# Side-chain replacements in a minibinder against NusG

The target is the bacterial transcription termination/antitermination protein NusG.

Target sequence: MAEKEKKDESASDLKWYVVQTFTGWENRVKTNIEHVLLREGLAHKLGRVYIPQKRYIDTKGGKKRELMRNVMPGYVFILMEPDEEVFALVQKIQGVSTFLGEDGKPTAIPLNEIQSILELGEERGERPKAAINFHVGDQVKVVEGPFQNFVATIEQIDEERGRLKVAVSIFGRETSVELDVTQVEAV

Starting binder sequence: ELERRRRKFRRLKRFFYRRFRNLRRFFRDFMNNSDDDGDREKVARLFQRIMRQEERNFNRFIRRFEFDDDDFEEDEDEFIEEFEEEEDA

In silico complex, binder last:
């Protein structure tokens, strides 16, 4: 049942990186990263592209709308496998300056250093409920990322981290990828 | 030629200073709003990595143009305001 060595290696292969972009290009860079990696058949190596945003309520007209503000202009966070081909492709994208790194190499950021920044956009606590409602074997629709609109089957659930390992059919091949519970919805 | 190079240098220096200011503002605001000392320490390590990279990028830029940073520190506030206008363009 649990090929523990195989699962542990797959679960630990995704790491967070910081990409410096031109200020104001963050959304374009996010979309292009997702598009380029899907086009090149590497979308399974991309977990998430995150633009640090903070929610606030615009009270003009009586609390009518919730707005998102980019709080770290010129920076995009990317969850991906450390893969030289992926690094090279991302660096070629228009609007990308470089990866955060030392001695010219991208530096992976420990999850515990970025966790609180990721939570700025998720203050409603919806992640834990979404994870509770899913079971292994369930089908879900991917709503964010390079696999957007794909239907996937849940293989594993990491409730503590809010991560799902899912099987997605890509170009006729079934591929196991790790997604955040917020990147899927029940079919 | 020299005047054009000097204007390009000032523009790029303003770009770097605005990035420094935005990063410091974000991390200061995050630190002030966080109640968990553990979270603050972890995010502070990330901030230090980011600031070291920005400082390295800036130092390479300065060496390329052979200007002393001190020549432009006195205009820093005016310089930052000009970057805000350029960022909108």
């Amino acid at each position: 049942m649990a090929e523990k060595e195989k699962k542990d290696e797959s679960a630990s292969d995704l790491k967070w990186y910081v990409v410096q972009t031109f200020t104001g290009w963050e959304n374009r860079v996010k979309t292009n990263i997702e598009h380029v990696l899907l086009r090149e058949g590497l979308a399974h190596k991309l977990g998430r592209v995150y633009i640090p945003q903070k929610r606030y309520i615009d009270t003009k007209g009586g609390k009518k709308r919730e707005l998102m503000r980019n709080v770290m202009p010129g920076y995009v966070f990317i969850l991906m496998e450390p893969d030289e081909e992926v690094f090279a492709l991302v660096q070629k994208i228009q609007g990308v300056s470089t990866f955060l790194g030392e001695d010219g190499k991208p530096t992976a950021i420990p999850l515990n250093e970025i966790q609180s920044i990721l939570e700025l956009g998720e203050e409603r606590g919806e992640r834990p409920k979404a994870a509770i409602n899913f079971h292994v074997g369930d089908q879900v629709k991917v709503v964010e990322g390079p696999f957007q609109n794909f239907v996937a089957t849940i293989e594993q659930i990491d409730e503590e981290r809010g991560r799902l390992k899912v099987a997605v059919s890509i170009f006729g091949r079934e591929t196991s990828v790790e997604l955040d519970v917020t990147q899927v919805e029940a079919v | 030629e020299l005047e054009r190079r000097r204007r390009k240098f000032r523009r790029l220096k303003r770009f770097f200073y605005r990035r420094f200011r935005n990063l410091r503002r974000f991390f200061r605001d995050f630190m002030n709003n966080s109640d968990d000392d553990g979270d603050r320490e972890k995010v502070a390590r990330l901030f230090q990595r980011i600031m070291r990279q920005e400082e390295r990028n800036f130092n390479r830029f300065i060496r390329r143009f052979e200007f002393d940073d001190d020549d432009f520190e006195e205009d820093e506030d005016e310089f930052i305001e000009e970057f805000e206008e350029e960022e909108d363009a």

All structures and changes in binding described here are computed predictions, not experimental measurements.

## The two binder helices and the target surface beneath them

The first variant makes the replacement F30->L in binder helix 1, and predicted affinity increases greatly. The phenylalanine rests against target S116, whereas the leucine reaches target I117, a more natural partner for a hydrocarbon side chain. Binder F27 and L46 also gain contact with I117, although binder R19 and D39 each lose a hydrogen bond. The smaller residue may let both helices settle around this hydrophobic spot. This variant becomes the incumbent.

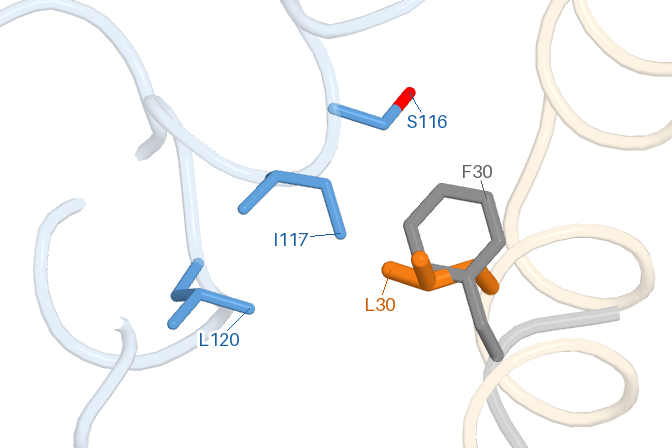
F30->L beside target S116, I117 and L120, with the old side chain in gray, the new one in orange and target residues in blue. The close-ups each come from a single predicted structure, whose polar contacts are dashed; only those that persist from model to model count as bonds in the text.

R49->V, in helix 2, is expected to hurt badly. The arginine lies against target I109 and forms a salt bridge with target E113. Valine is short and uncharged, and touches target L100 instead. The binder shifts, and its F26 leaves target I117 and L120. Arginine's combination of a long stem and a positive tip probably suits this mixed surface, and it stays.

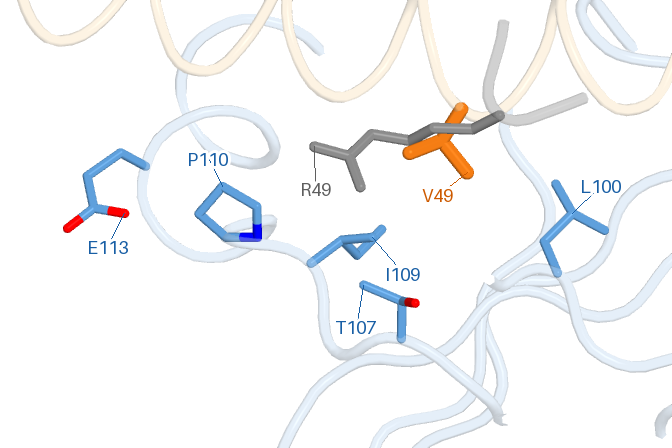
R49->V with target L100, T107, I109, P110 and E113.

With E54->R, also in helix 2, the design is far inferior by the score. The glutamate packs against target Y75 and hydrogen-bonds to it, while the variant yields no reliable binding arrangement. Arginine is longer, oppositely charged and unable to accept a hydrogen bond with its side chain, any of which could matter. The incumbent stands.

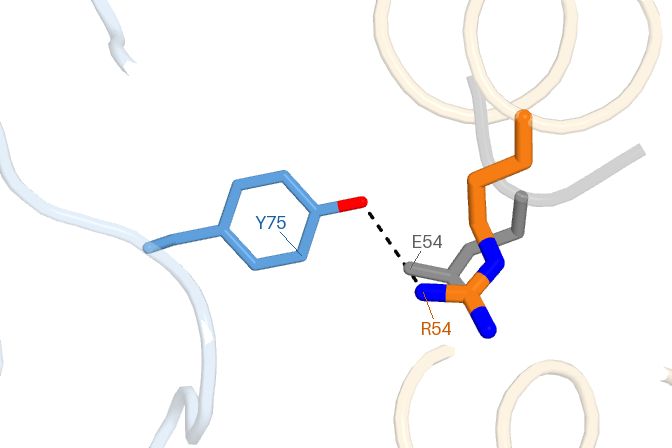
E54->R next to target Y75.

Predicted affinity decreases sharply for F27->K in helix 1. The phenylalanine packs against target M72 and I117, but the lysine finds no lasting partner. The binder moves, and its I50 also loses M72. A charged side chain is likely a poor fit for this nonpolar patch, so F27 remains.

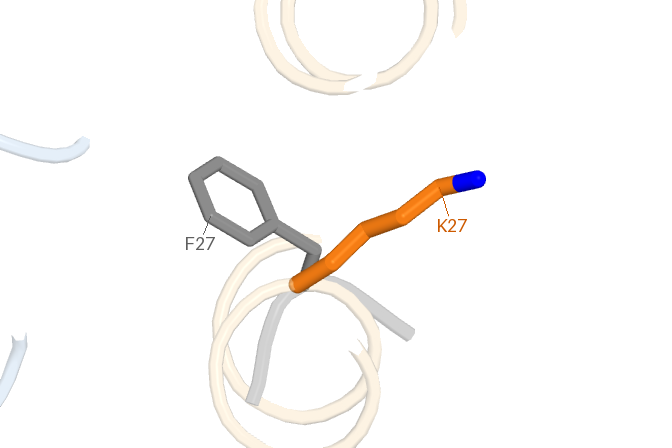
F27->K, with the old binder overlaid on the new pose and no target residue near enough to draw.

The helix 2 replacement L46->F is expected to help. Leucine already touches target F77, E113, I114 and I117, and phenylalanine keeps these while extending to target V18 and I109. The larger ring appears to fill a mostly hydrophobic pocket more completely, outweighing the loss of a backbone hydrogen bond between binder E82 and target T23. The new incumbent carries both L30 and F46.

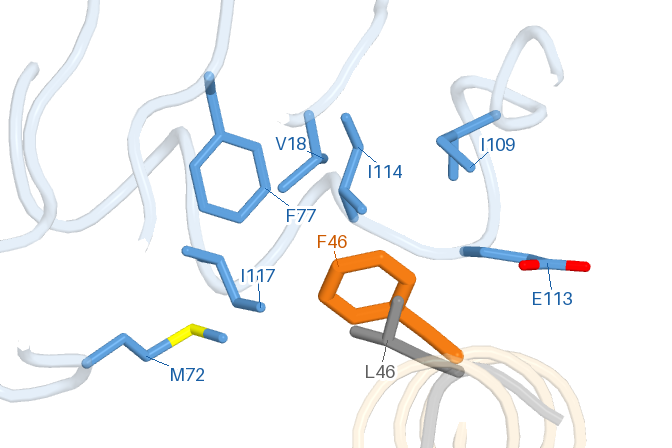
L46->F among target V18, M72, F77, I109, E113, I114 and I117.

## Around target S116 and the V71 loop

D39->Q, in helix 2, leaves predicted affinity essentially unchanged. The aspartate has no consistent contact in the incumbent, and the glutamine only grazes target S116. Removing a charge at this edge seems to matter little, and the replacement is not kept.

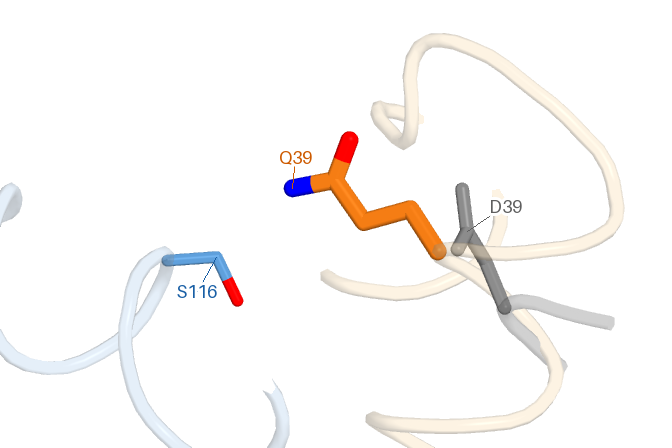
D39->Q near target S116.

N22->Y, in helix 1, is about level with the incumbent by the score. The asparagine has no stable partner, whereas tyrosine packs on target V71 and hydrogen-bonds to its backbone. However, the binder shifts, breaking its contacts from R19 to target T23, L23 to target M72 and E81 to target F22. The gains and losses may cancel, and N22 stays.

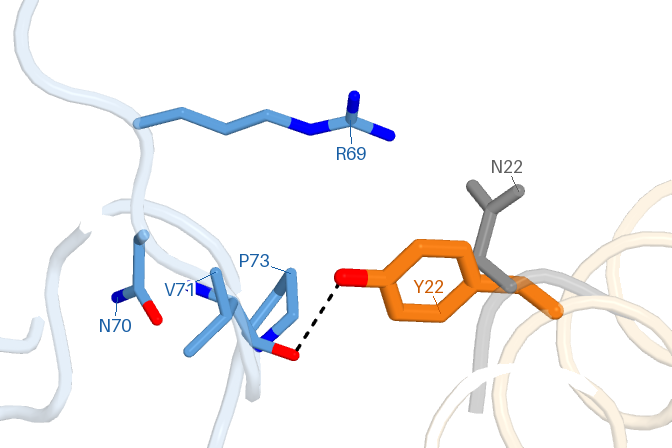
N22->Y alongside target R69, N70, V71 and P73.

Placing an aromatic ring in helix 2 with V43->F is expected to hurt considerably. Valine only brushes target E113 and S116, while phenylalanine presses on S116. Binder R45 loses its packing on E113, and binder E81 and E82, in helix 3, lose links to target F22 and Q20. The ring may be too bulky for this position, where it meets only a small polar partner. The variant is dropped.

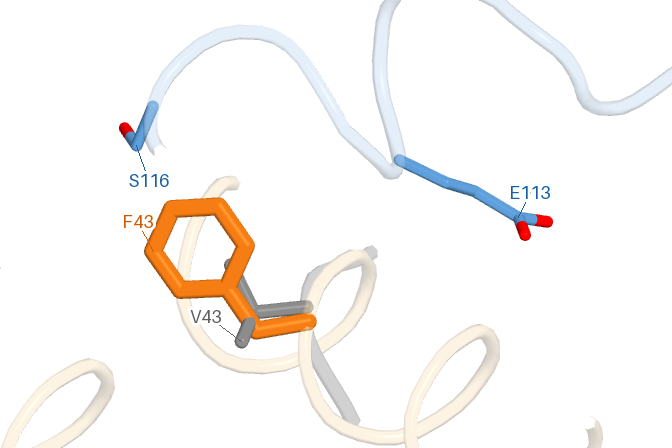
V43->F beside target E113 and S116.

The F26->V variant, changed in helix 1, is inferior by the score. Phenylalanine spans target V71, M72, I117 and L120, but valine makes only faint contact with V71. Being hydrophobic is apparently not enough here, since the side chain must also reach the surface. The incumbent keeps F26.

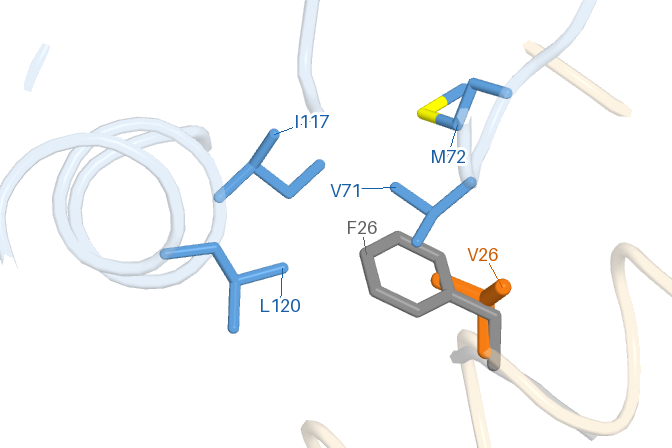
F26->V with target V71, M72, I117 and L120.

## Polar positions and the patch around target M72

R52->K, in helix 2, is expected to make little difference. Lysine forms the same salt bridge with target E102 that arginine does, suggesting that either positive group serves. R52 is retained.

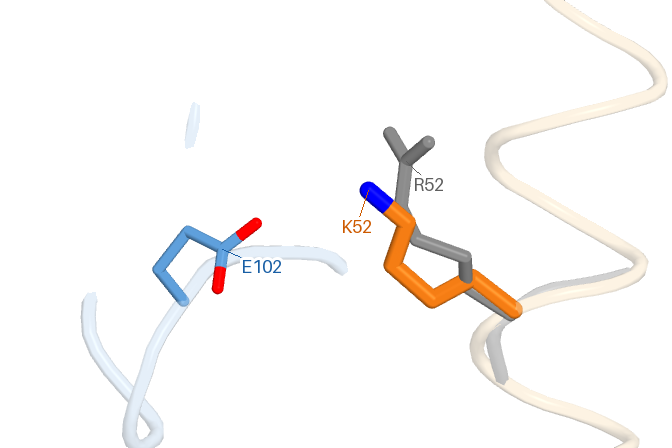
R52->K facing target E102.

Predicted affinity also holds steady with N32->D in helix 1. Neither residue makes sustained contact with the target, so the added negative charge probably has little to act on. The incumbent is unchanged.

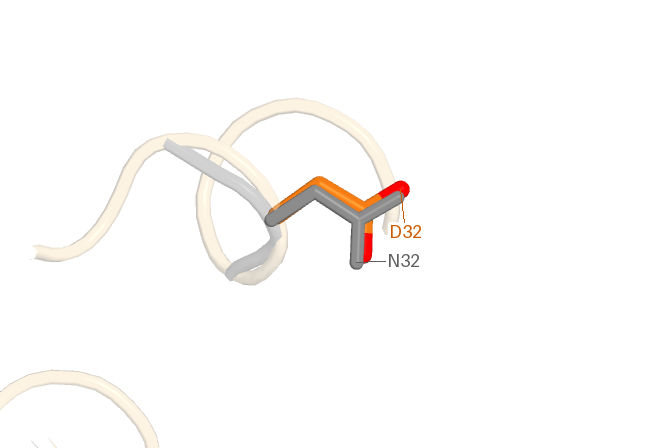
N32->D, with the old binder superposed on the new pose and no target residue within drawing range.

For F26->Y, the score shows no clear difference. Tyrosine keeps phenylalanine's contacts with target V71 and M72 but gives up I117 and L120, while binder E82 regains its backbone hydrogen bond to target T23. Taken with the valine variant, this suggests that a large ring over V71 and M72 is the important feature, and that a hydroxyl is tolerated. The replacement is not carried forward.

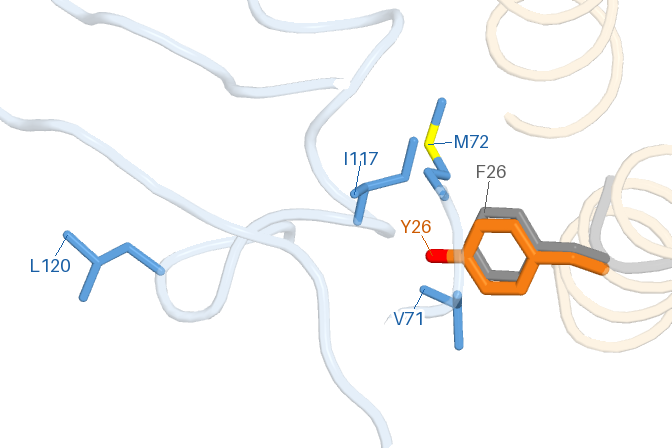
F26->Y with target V71, M72, I117 and L120.

Predicted affinity decreases with I50->T in helix 2. Isoleucine bridges target M72 and Y75, whereas the smaller, more polar threonine holds only Y75. Binder F46 picks up M72, but binder E81 and E82 lose their packing on target F22. Reduced nonpolar coverage is a plausible cause of the decline, and I50 stays.

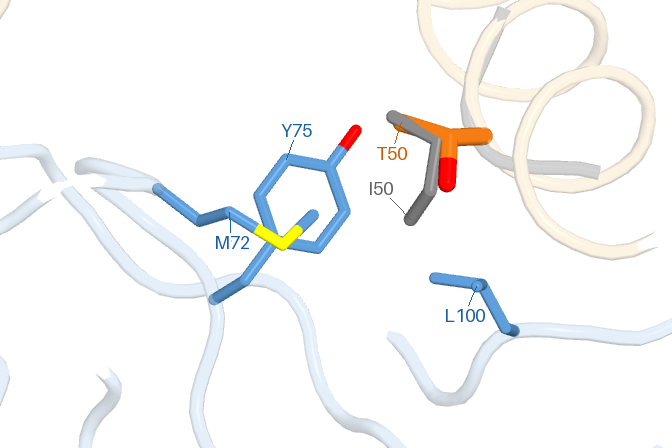
I50->T among target M72, Y75 and L100.

## Hydrogen bonds near target T23 and Y75

R19->W, in helix 1, is far inferior by the score. Arginine hydrogen-bonds to target T23 and to the backbone of target P73, while tryptophan merely packs against P73. The binder repositions, and its Q53 and E82 lose hydrogen bonds to target Q20, although its E54 gains one. These loops seem to favor a flexible hydrogen-bond donor over a rigid ring, so the arginine is kept.

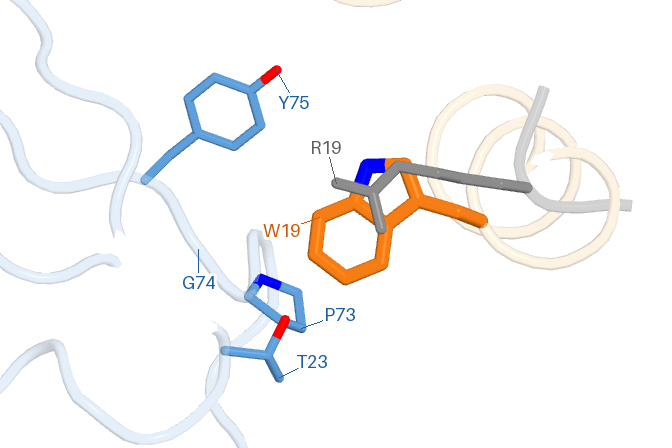
R19->W near target T23, P73, G74 and Y75, with the old binder overlaid on the new pose.

E54->M is expected to hurt. Methionine loses glutamate's hydrogen bond to target Y75 and hardly touches that residue. Binder L23 gains contact with Y75, but binder Q53 loses its hydrogen bond to target Q20. Since neither methionine nor arginine substitutes well, the position probably needs a good hydrogen-bond acceptor for the tyrosine hydroxyl. E54 remains.

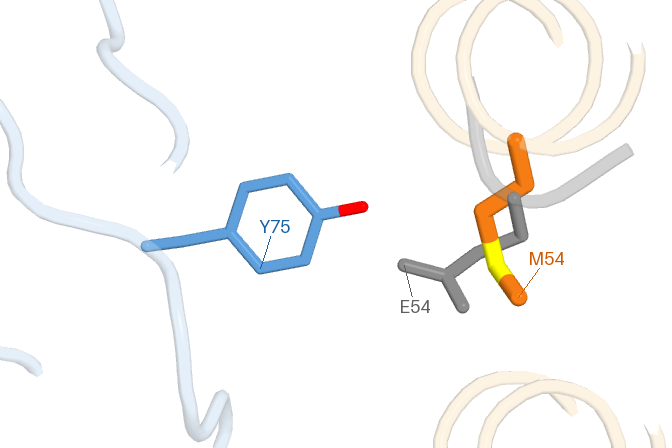
E54->M next to target Y75.

## Helix 2 along the target groove

Adding a hydroxyl through F46->Y makes predicted affinity decrease steeply. Phenylalanine sits among target V18, F77, I109, E113, I114 and I117, but with tyrosine no dependable complex is predicted. The pocket that accepts the step up from leucine may have neither room nor a polar partner for the extra group, in contrast to the site of binder F26. The incumbent retains F46.

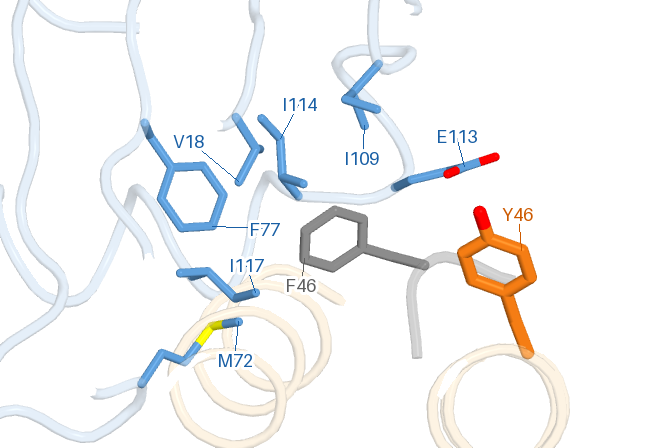
F46->Y, overlaid on the earlier design's pose, with target V18, M72, F77, I109, E113, I114 and I117.

R45->H is expected neither to help nor to hurt appreciably. Both side chains pack against target E113, and in the incumbent the arginine forms no salt bridge there, which may explain why its charge is dispensable. Binder R19, E81 and E82 lose contacts elsewhere at no evident cost, so such losses alone are a weak guide to outcome. R45 stays.

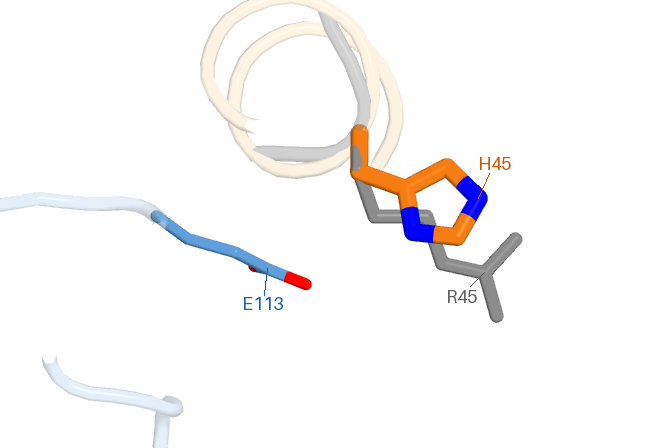
R45->H beside target E113.

I50->P is expected to hurt severely. Isoleucine packs on target M72 and Y75, whereas the proline variant has no trustworthy docked structure. Like threonine, proline offers less nonpolar reach, and it also lacks the backbone hydrogen-bond donor that a helix needs, so it may distort helix 2. It is not adopted.

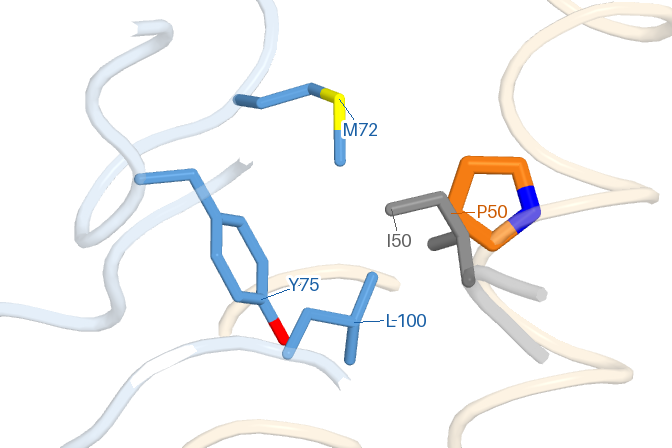
I50->P with target M72, Y75 and L100.

## The resulting design and what NusG favors

The best design combines F30->L and L46->F. It is far superior to the starting binder by the score, and its interface is predicted with confidence.

Final binder sequence: ELERRRRKFRRLKRFFYRRFRNLRRFFRDLMNNSDDDGDREKVARFFQRIMRQEERNFNRFIRRFEFDDDDFEEDEDEFIEEFEEEEDA

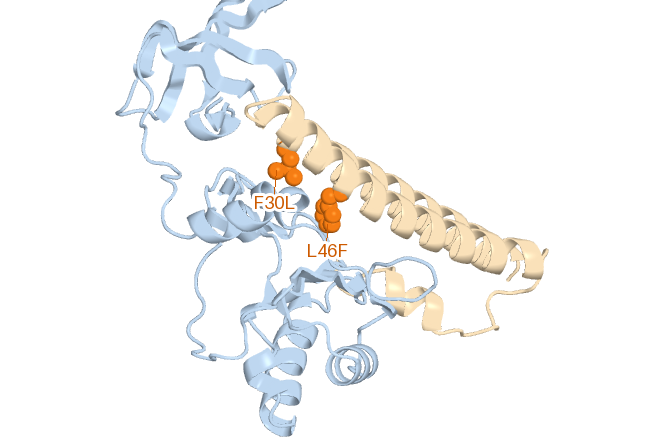
The whole final complex, with the target in pale blue, the binder in pale orange and the side chains that differ from the start as orange spheres.

The predictions favor a hydrophobic core with carefully matched side-chain sizes. On the binder, this means leucine at position 30 against target I117, and phenylalanine at 46 in the pocket lined by target V18, F77, I109 and I114. Around target M72, they favor an aromatic ring at binder position 26, phenylalanine at 27 and isoleucine at 50.

Specific polar partners border this core: binder R19 for target T23 and the P73 backbone, binder R49 for target E113, and binder E54 for target Y75. Binder position 52 takes either arginine or lysine opposite target E102, and positions 22, 32, 39 and 45 tolerate the replacements tried without a predicted gain.

The predictions argue against stripping R19, R49 or E54 of their polar chemistry, or shrinking the side chains at 26 and 50. They also disfavor lysine at 27, a bulky ring at 43, a hydroxyl on the ring at 46 and proline at 50.